User: The target is an SKP1-like protein from land plants. Where does this minibinder sit on it?

Target: MAEQRVKLRSSDDEMFEVDEAVAFESQAVKNMIEDTGKDAVIPLPNVSSKILAKVIEYCKYHVDNQKQGEDKPPASEDEIKAWDADFVKVDQATLFDLILFNIKNDFTPEEEEEVRRENQWAFE

Starting binder: SRNMIMLKQLRIVLGYSQVYVAKGKKSKLVNERLVQFIRIAIEFMPKRDQKIFRKKLDKAADSGSLKIIVDLLEETYNFLFKYFQ

Modelled complex:
């Protein structure tokens, strides 16, 4: 089956082209594709190119591991765990943004407003 | 100041995480990232308290429970909020 490519645009206007399978590994990105349509450039206005690159790196690793057994042995649970631990070994600001990217995708506008209102001093 | 940045980020992450838990959401990836974030925050504590909190963090991580991890995130925030006064 021919692999379809998806074009993503970060908040700082950097373009990323990835396989559909890779993009779908992130539920947040998958939701945006389903809302926009995969034939168009999918804007990701809440994620910088730095963060999006990390998201894509994660997704590629895990998709590649799902292609087990054909040309190489599949990664063990311990190898995947070690890779995941090393992957999140990033600076504080990047980790903060990654956490919010994963959590906020499931939020309604009302839930977002509640968090911002309840914690307003932190959002200066 | 780097202390104020850490407090603000902890407050924000805690706020979103508590709503995420209340929604019944679960994610191994979110668990792992929260554990690493708490580990960074612990480095801002006095050395004695770092040892105590690292043990709590290991236990929370081993539980696999997002609720337990978020409860420790709140405890970490409360500690640093008081300590930085």
């Amino acid at each position: 089956m021919a692999e379809q490519r998806v074009k993503l645009r970060s908040s700082d206007d950097e373009m990323f082209e990835v396989d559909e399978a890779v993009a779908f590994e992130s539920q947040a990105v998958k939701n945006m594709i389903e809302d926009t349509g995969k034939d168009a450039v999918i804007p990701l206005p809440n994620v910088s190119s730095k963060i999006l690159a990390k998201v894509i790196e994660y997704c590629k690793y895990h998709v590649d591991n799902q292609k087990q057994g054909e040309d190489k042995p599949p990664a063990s649970e311990d190898e995947i765990k070690a890779w995941d631990a090393d992957f999140v070994k990033v600076d504080q600001a990047t980790l903060f943004d990654l956490i919010l990217f994963n959590i906020k995708n499931d939020f309604t506008p009302e839930e977002e407003e509640e968090v911002r209102r309840e914690n307003q001093w932190a959002f200066e | 100041s780097r202390n104020m940045i850490m407090l603000k980020q902890l407050r924000i992450v805690l706020g979103y995480s508590q709503v995420y838990v209340a929604k019944g959401k679960k994610s191994k990836l979110v668990n792992e990232r929260l554990v690493q974030f708490i580990r960074i925050a612990i480095e801002f504590m006095p050395k004695r308290d770092q040892k105590i909190f690292r043990k709590k963090l290991d236990k929370a991580a081993d539980s696999g429970s997002l609720k337990i991890i978020v409860d420790l995130l709140e405890e970490t925030y409360n500690f640093l909020f008081k300590y930085f006064q």

Reply: Mainly through its first two helices, it covers a hydrophobic patch around target Phe96, Ile99 and Leu100, extending to Trp121 and acidic residues such as Asp106. All structures and binding effects here are computed, not measured.

User: Binder Tyr16 touches target Leu100, Phe107 and Val115, among others, while binder Leu29, Val30 and Phe37 meet target Tyr58, Ile103 and Phe96, respectively. Does Tyr16→Lys + Leu29→Asn + Val30→Leu + Phe37→Trp weaken binding?

Reply: Yes, predicted binding is far weaker, with no reliable placement on the target. Putting lysine among hydrophobic residues may be costly, but this candidate isolates no single change.

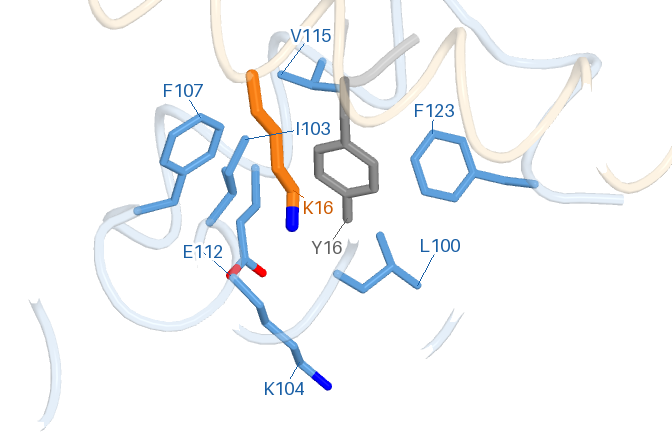
Tyr16→Lys near target Leu100, Phe107 and Glu112, with the old side chain gray, the new one orange and target residues blue. Each close-up shows one of several predicted models, with close polar atoms joined by dashes; the text counts only contacts that most of the models share.

User: Binder Lys8, in helix 1, rests against target Trp121 and Ala122. How does Lys8→Asn alter the interaction?

Reply: The predicted interaction is diminished. Asparagine only grazes Ala122, and binder Arg11 and Ile12 lose their packing there. It is probably too short to replace lysine.

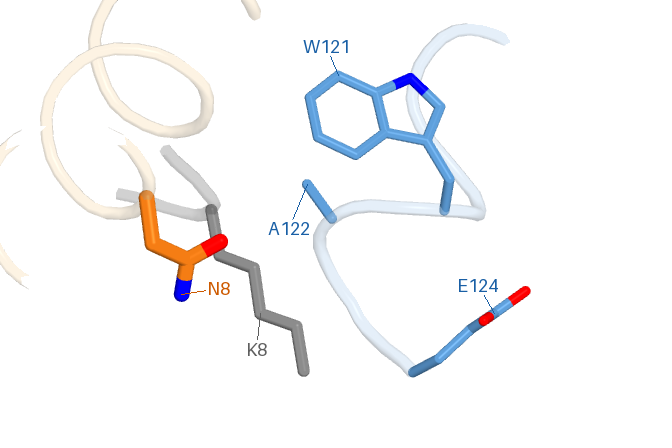
Lys8→Asn beside target Trp121, Ala122 and Glu124.

User: Is Lys8→Glu, at the same spot, a downgrade from the starting design?

Reply: Yes, a predicted downgrade. Glutamate still reaches target Trp121 and Ala122, so charge may be responsible, with acidic target Glu124 nearby.

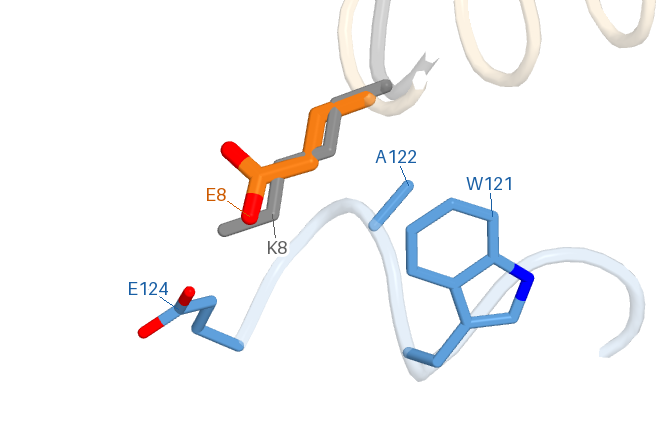
Lys8→Glu beside target Trp121, Ala122 and Glu124.

User: Besides its packing, binder Tyr16 hydrogen-bonds to target Glu112. Is Tyr16→Arg alone better, worse or the same?

Reply: Far worse in the prediction, which finds no dependable bound arrangement. Tyrosine offers a ring to hydrophobic neighbours and a hydroxyl to Glu112, a combination that charged arginine apparently cannot replace.

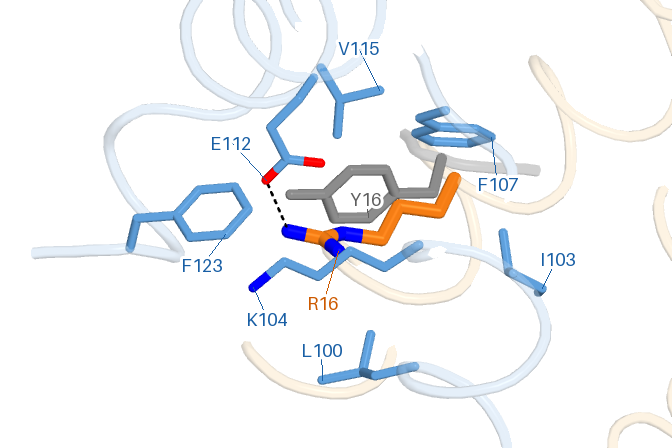
Tyr16→Arg among target Leu100, Phe107, Glu112 and Val115.

User: Binder Lys25, in a loop, lies against target Asp106. Does Lys25→Glu make a weaker binder?

Reply: Yes, it is predicted to be weaker. The new carboxylate sits close to that of Asp106, and the two probably repel.

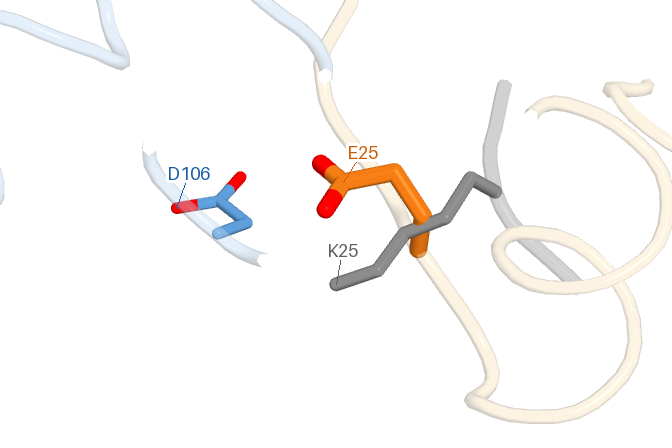
Lys25→Glu next to target Asp106.

User: Binder Val30, in helix 2, touches target Ile103. What does Val30→Ser do to the interaction?

Reply: The computed interaction is enhanced, making this candidate the current lead. Ser30 forms a backbone-mediated hydrogen bond with target Asn102, and binder Val13 and Tyr16 gain contact with target Ile99 and Ile103, respectively, though binder Lys23 loses its salt bridge to target Glu111. A small polar residue may let the helices settle more favorably.

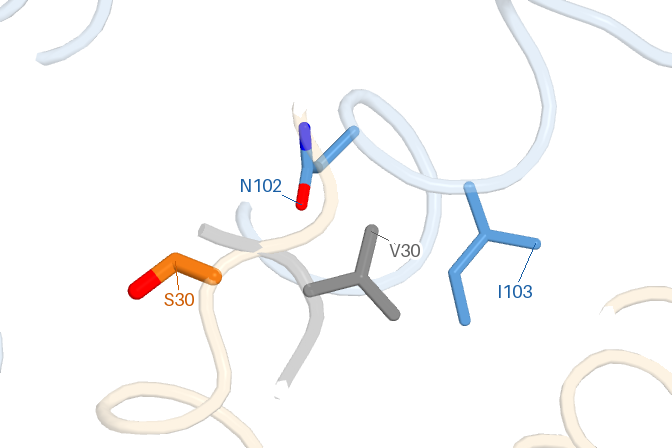
Val30→Ser by target Asn102 and Ile103.

User: Binder Lys8 now also hydrogen-bonds to the backbone of target Glu124, binder Val13 and Leu34 touch target Ile99, and Tyr16 keeps its hydrophobic neighbours. Is Lys8→Leu + Val13→Ala + Tyr16→Leu + Leu34→Phe a downgrade?

Reply: Yes, a large predicted downgrade, leaving the binder's position uncertain. Losing the tyrosine is a plausible cause, although the other changes may contribute.

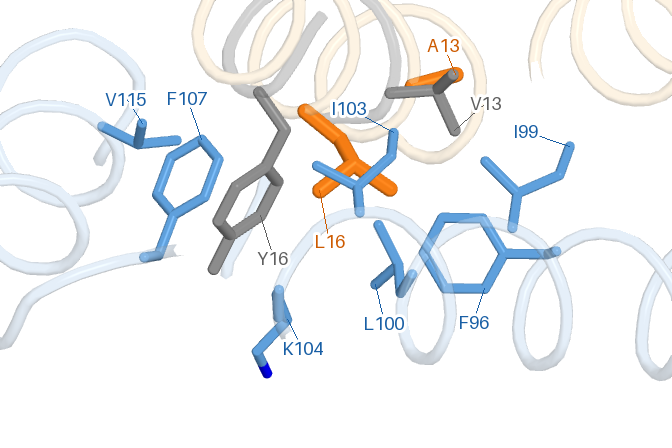
Tyr16→Leu and Val13→Ala, laid onto the earlier design's pose, near target Phe96, Ile99 and Phe107.

User: Binder Gln9 hydrogen-bonds to target Gln92, and binder Val13 touches target Phe96 and Ile99. Binder Gly15 and Glu32 only skim the target near Val115 and Asp84, respectively. How does Gln9→Tyr + Val13→Ile + Gly15→Arg + Glu32→Leu compare with the current lead?

Reply: It is predicted to bind far worse. Tyr9 meets target Gln92, Ala93 and Phe96 without the hydrogen bond, Ile13 keeps valine's partners, Arg15 hardly engages, and Leu32 touches Asp84. Binder Tyr77 also loses target Trp121. The missing bond may matter, but the contacts do not readily explain so large a drop.

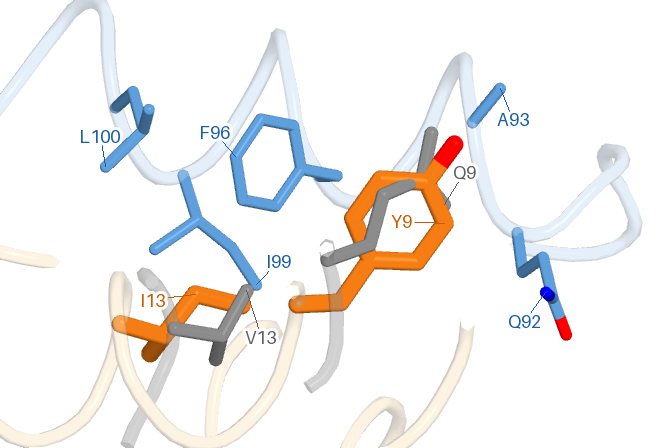
Gln9→Tyr and Val13→Ile near target Gln92, Phe96 and Ile99.

User: Binder Gln9, Arg11, Tyr16 and Ser30 hydrogen-bond with target Gln92, Asn119, Glu112 and Asn102, respectively. Does Gln9→Tyr + Arg11→His + Tyr16→Leu + Ser30→Asp weaken binding?

Reply: Yes, modelled binding is far weaker, and no trustworthy complex emerges. Replacing these polar partners together, along with the ring at position 16, probably removes too much support.

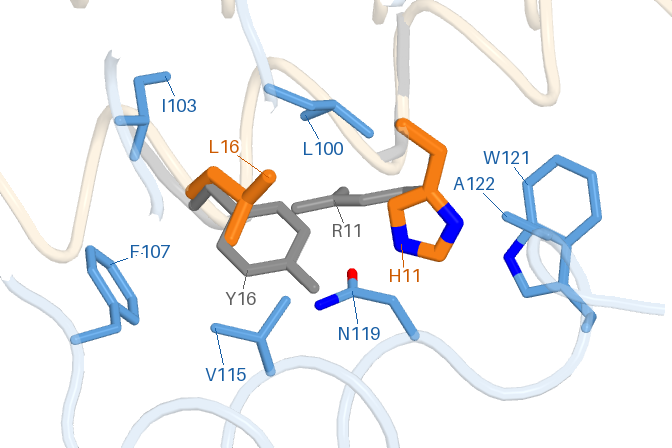
Tyr16→Leu and Arg11→His, laid onto the earlier design's pose, near target Phe107, Asn119 and Trp121.

User: Binder Val19, in helix 1, contacts target Phe107 and Val115. How does Val19→Arg alter the interaction?

Reply: The predicted interaction is enhanced, and this change joins Ser30 in the current lead. Arg19 still touches Phe107 and forms salt bridges with target Glu114 and Glu118, while binder Lys23 regains its bridge to target Glu111. Arginine seems suited to this border, its stem covering the ring and its charged tip reaching the acids.

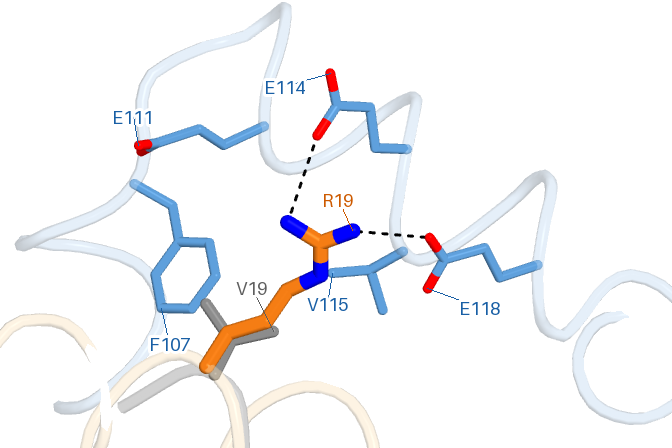
Val19→Arg with target Phe107, Glu114 and Glu118.

User: Binder Arg11 bonds to target Asn119, and binder Glu32 sits by the like-charged target Asp84. Binder Arg33 bonds to the backbone of target Leu98, and binder Phe37 covers target Leu95, Phe96 and Ile99. Is Arg11→Asn + Glu32→Leu + Arg33→Lys + Phe37→Leu a downgrade?

Reply: No, essentially a lateral move in the prediction, so the current lead stays. Leu32 removes the charge conflict, and Lys33 keeps the backbone bond while adding packing against Leu95 and Leu98. However, Asn11 lacks the hydrogen bond and Leu37 misses Phe96, so gains and losses may cancel.

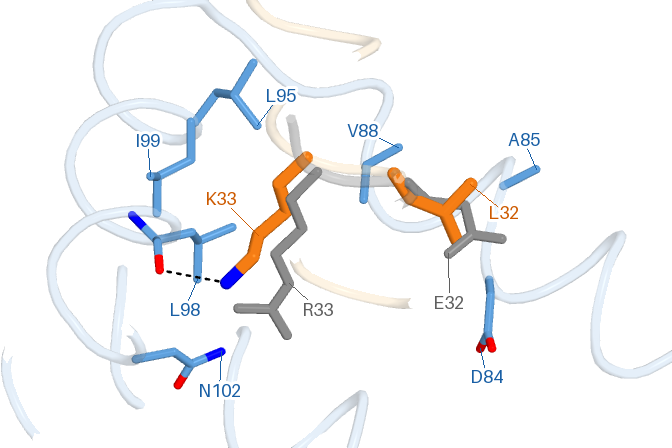
Arg33→Lys and Glu32→Leu near target Asp84, Val88 and Leu98.

User: Binder Gln36, in helix 2, leans on target Val88 and Leu95. Is Gln36→Glu better, worse or the same?

Reply: About the same, as computed, and it is not kept. Glutamate touches both residues too, suggesting that shape matters more than this difference in charge.

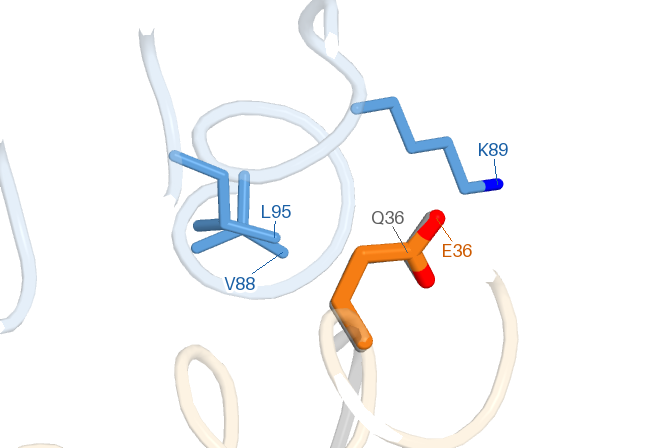
Gln36→Glu beside target Val88, Lys89 and Leu95.

User: Binder Lys8 still meets target Trp121, Ala122 and the Glu124 backbone. Does Lys8→Arg weaken binding?

Reply: No, predicted binding is essentially unchanged, and lysine stays. Arginine keeps the packing and bonds to the Ala122 backbone instead. Given the asparagine and glutamate results, this position appears to prefer a long, positive side chain.

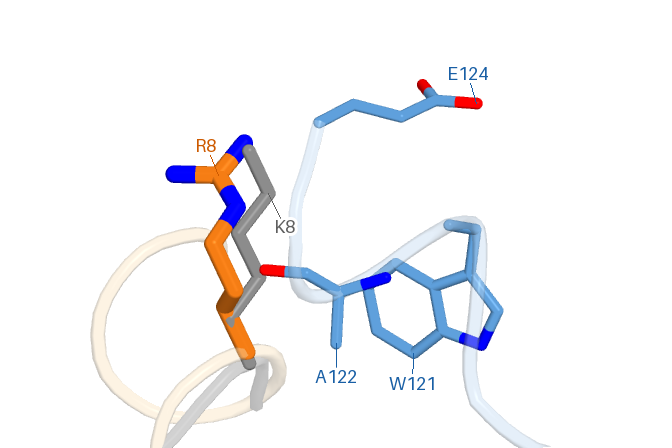
Lys8→Arg beside target Trp121, Ala122 and Glu124.

User: Binder Glu32, Arg33 and Phe37 still face target Asp84, Leu98 and Phe96, respectively, while binder Asp58, in helix 3, has no lasting target contact. What does Glu32→Leu + Arg33→Leu + Phe37→Leu + Asp58→Glu do to the interaction?

Reply: The modelled interaction is enhanced, and all these changes enter the current lead. Leu32 meets target Tyr58 and Asp84, Leu33 lies against target Leu95, Leu98 and Ile99, and Leu37 touches Leu95 and Ile99. Binder Lys25 gains a salt bridge to target Asp106, and binder Ser27 a hydrogen bond to target Asn102.

A more hydrophobic helix 2 probably suits this surface. Leu32 and Leu37 also appear in the earlier lateral move, which hints at a role for Leu33, but those candidates differ at binder positions 11 and 58 too.

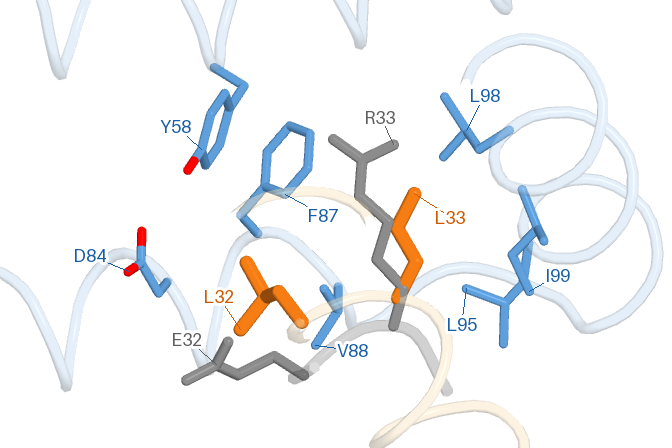
Arg33→Leu and Glu32→Leu near target Tyr58, Asp84, Leu95 and Leu98.

User: Binder Met6 touches target Gln92, binder Arg11 bonds to target Asn119, and binder Leu33 and Gln36 share target Leu95. Is Met6→His + Arg11→Phe + Leu33→Met + Gln36→Ile a downgrade?

Reply: Yes, a large one by prediction. His6 makes no stable contact, Phe11 retains only target Trp121, and Met33 merely brushes target Asn102, though Ile36 keeps glutamine's partners. Binder Lys8 and Gln9 also lose hydrogen bonds, so the damage seems spread over both helices.

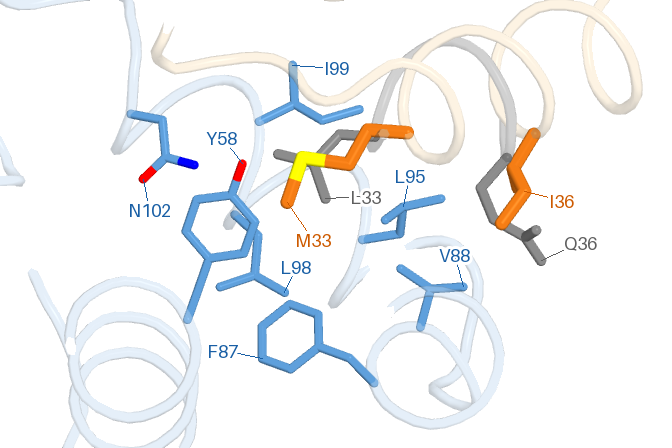
Leu33→Met and Gln36→Ile near target Val88, Leu95 and Asn102.

User: Binder Lys25 has its salt bridge to target Asp106. Is Lys25→Met better, worse or the same?

Reply: About the same in predicted binding, so lysine stays. Methionine touches Asp106 without the bridge, and binder Leu32 loses target Tyr58. Avoiding a negative charge here seems more important than supplying a positive one.

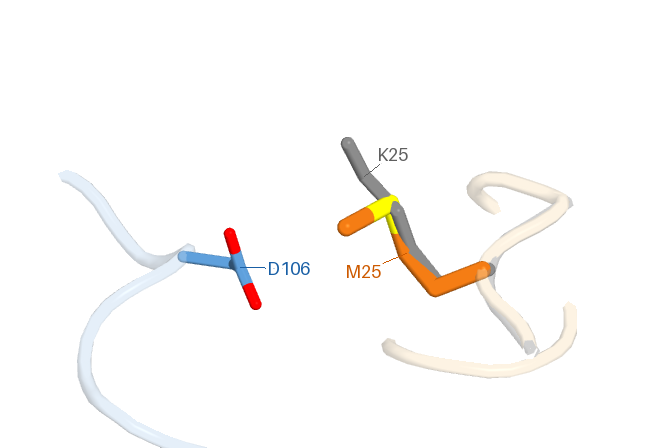
Lys25→Met next to target Asp106.

User: Which design is best overall?

Reply: The one carrying Val19→Arg + Val30→Ser + Glu32→Leu + Arg33→Leu + Phe37→Leu + Asp58→Glu. It is predicted to bind far better than the start, with a confidently modelled interface.

Final binder: SRNMIMLKQLRIVLGYSQRYVAKGKKSKLSNLLLVQLIRIAIEFMPKRDQKIFRKKLEKAADSGSLKIIVDLLEETYNFLFKYFQ

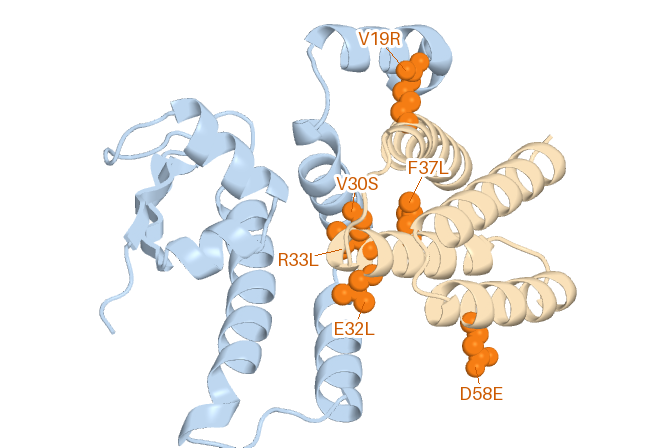
The whole final complex, with the target pale blue, the binder pale orange and side chains that differ from the start as orange spheres.

User: What does this target want from a binder?

Reply: On binder helix 1, the predictions favor tyrosine at 16, lying against target Leu100, Phe107 and Val115 and bonding to Glu112. They also favor lysine or arginine at 8, beside target Trp121, and arginine at 19, reaching target Glu114 and Glu118. Binder Gln9 and Arg11 supply hydrogen bonds and Ile12 hydrophobic contact, though none is tested alone.

On helix 2, they favor a small polar serine at 30, by target Asn102, and leucines at 32, 33 and 37 as a group, covering target Tyr58, Leu95, Leu98 and Ile99. Binder position 36 tolerates glutamate, and 25 tolerates methionine. The predictions argue against replacing Tyr16, shortening position 8 to asparagine, or placing an acidic side chain at 8 or 25, near the target's own acids.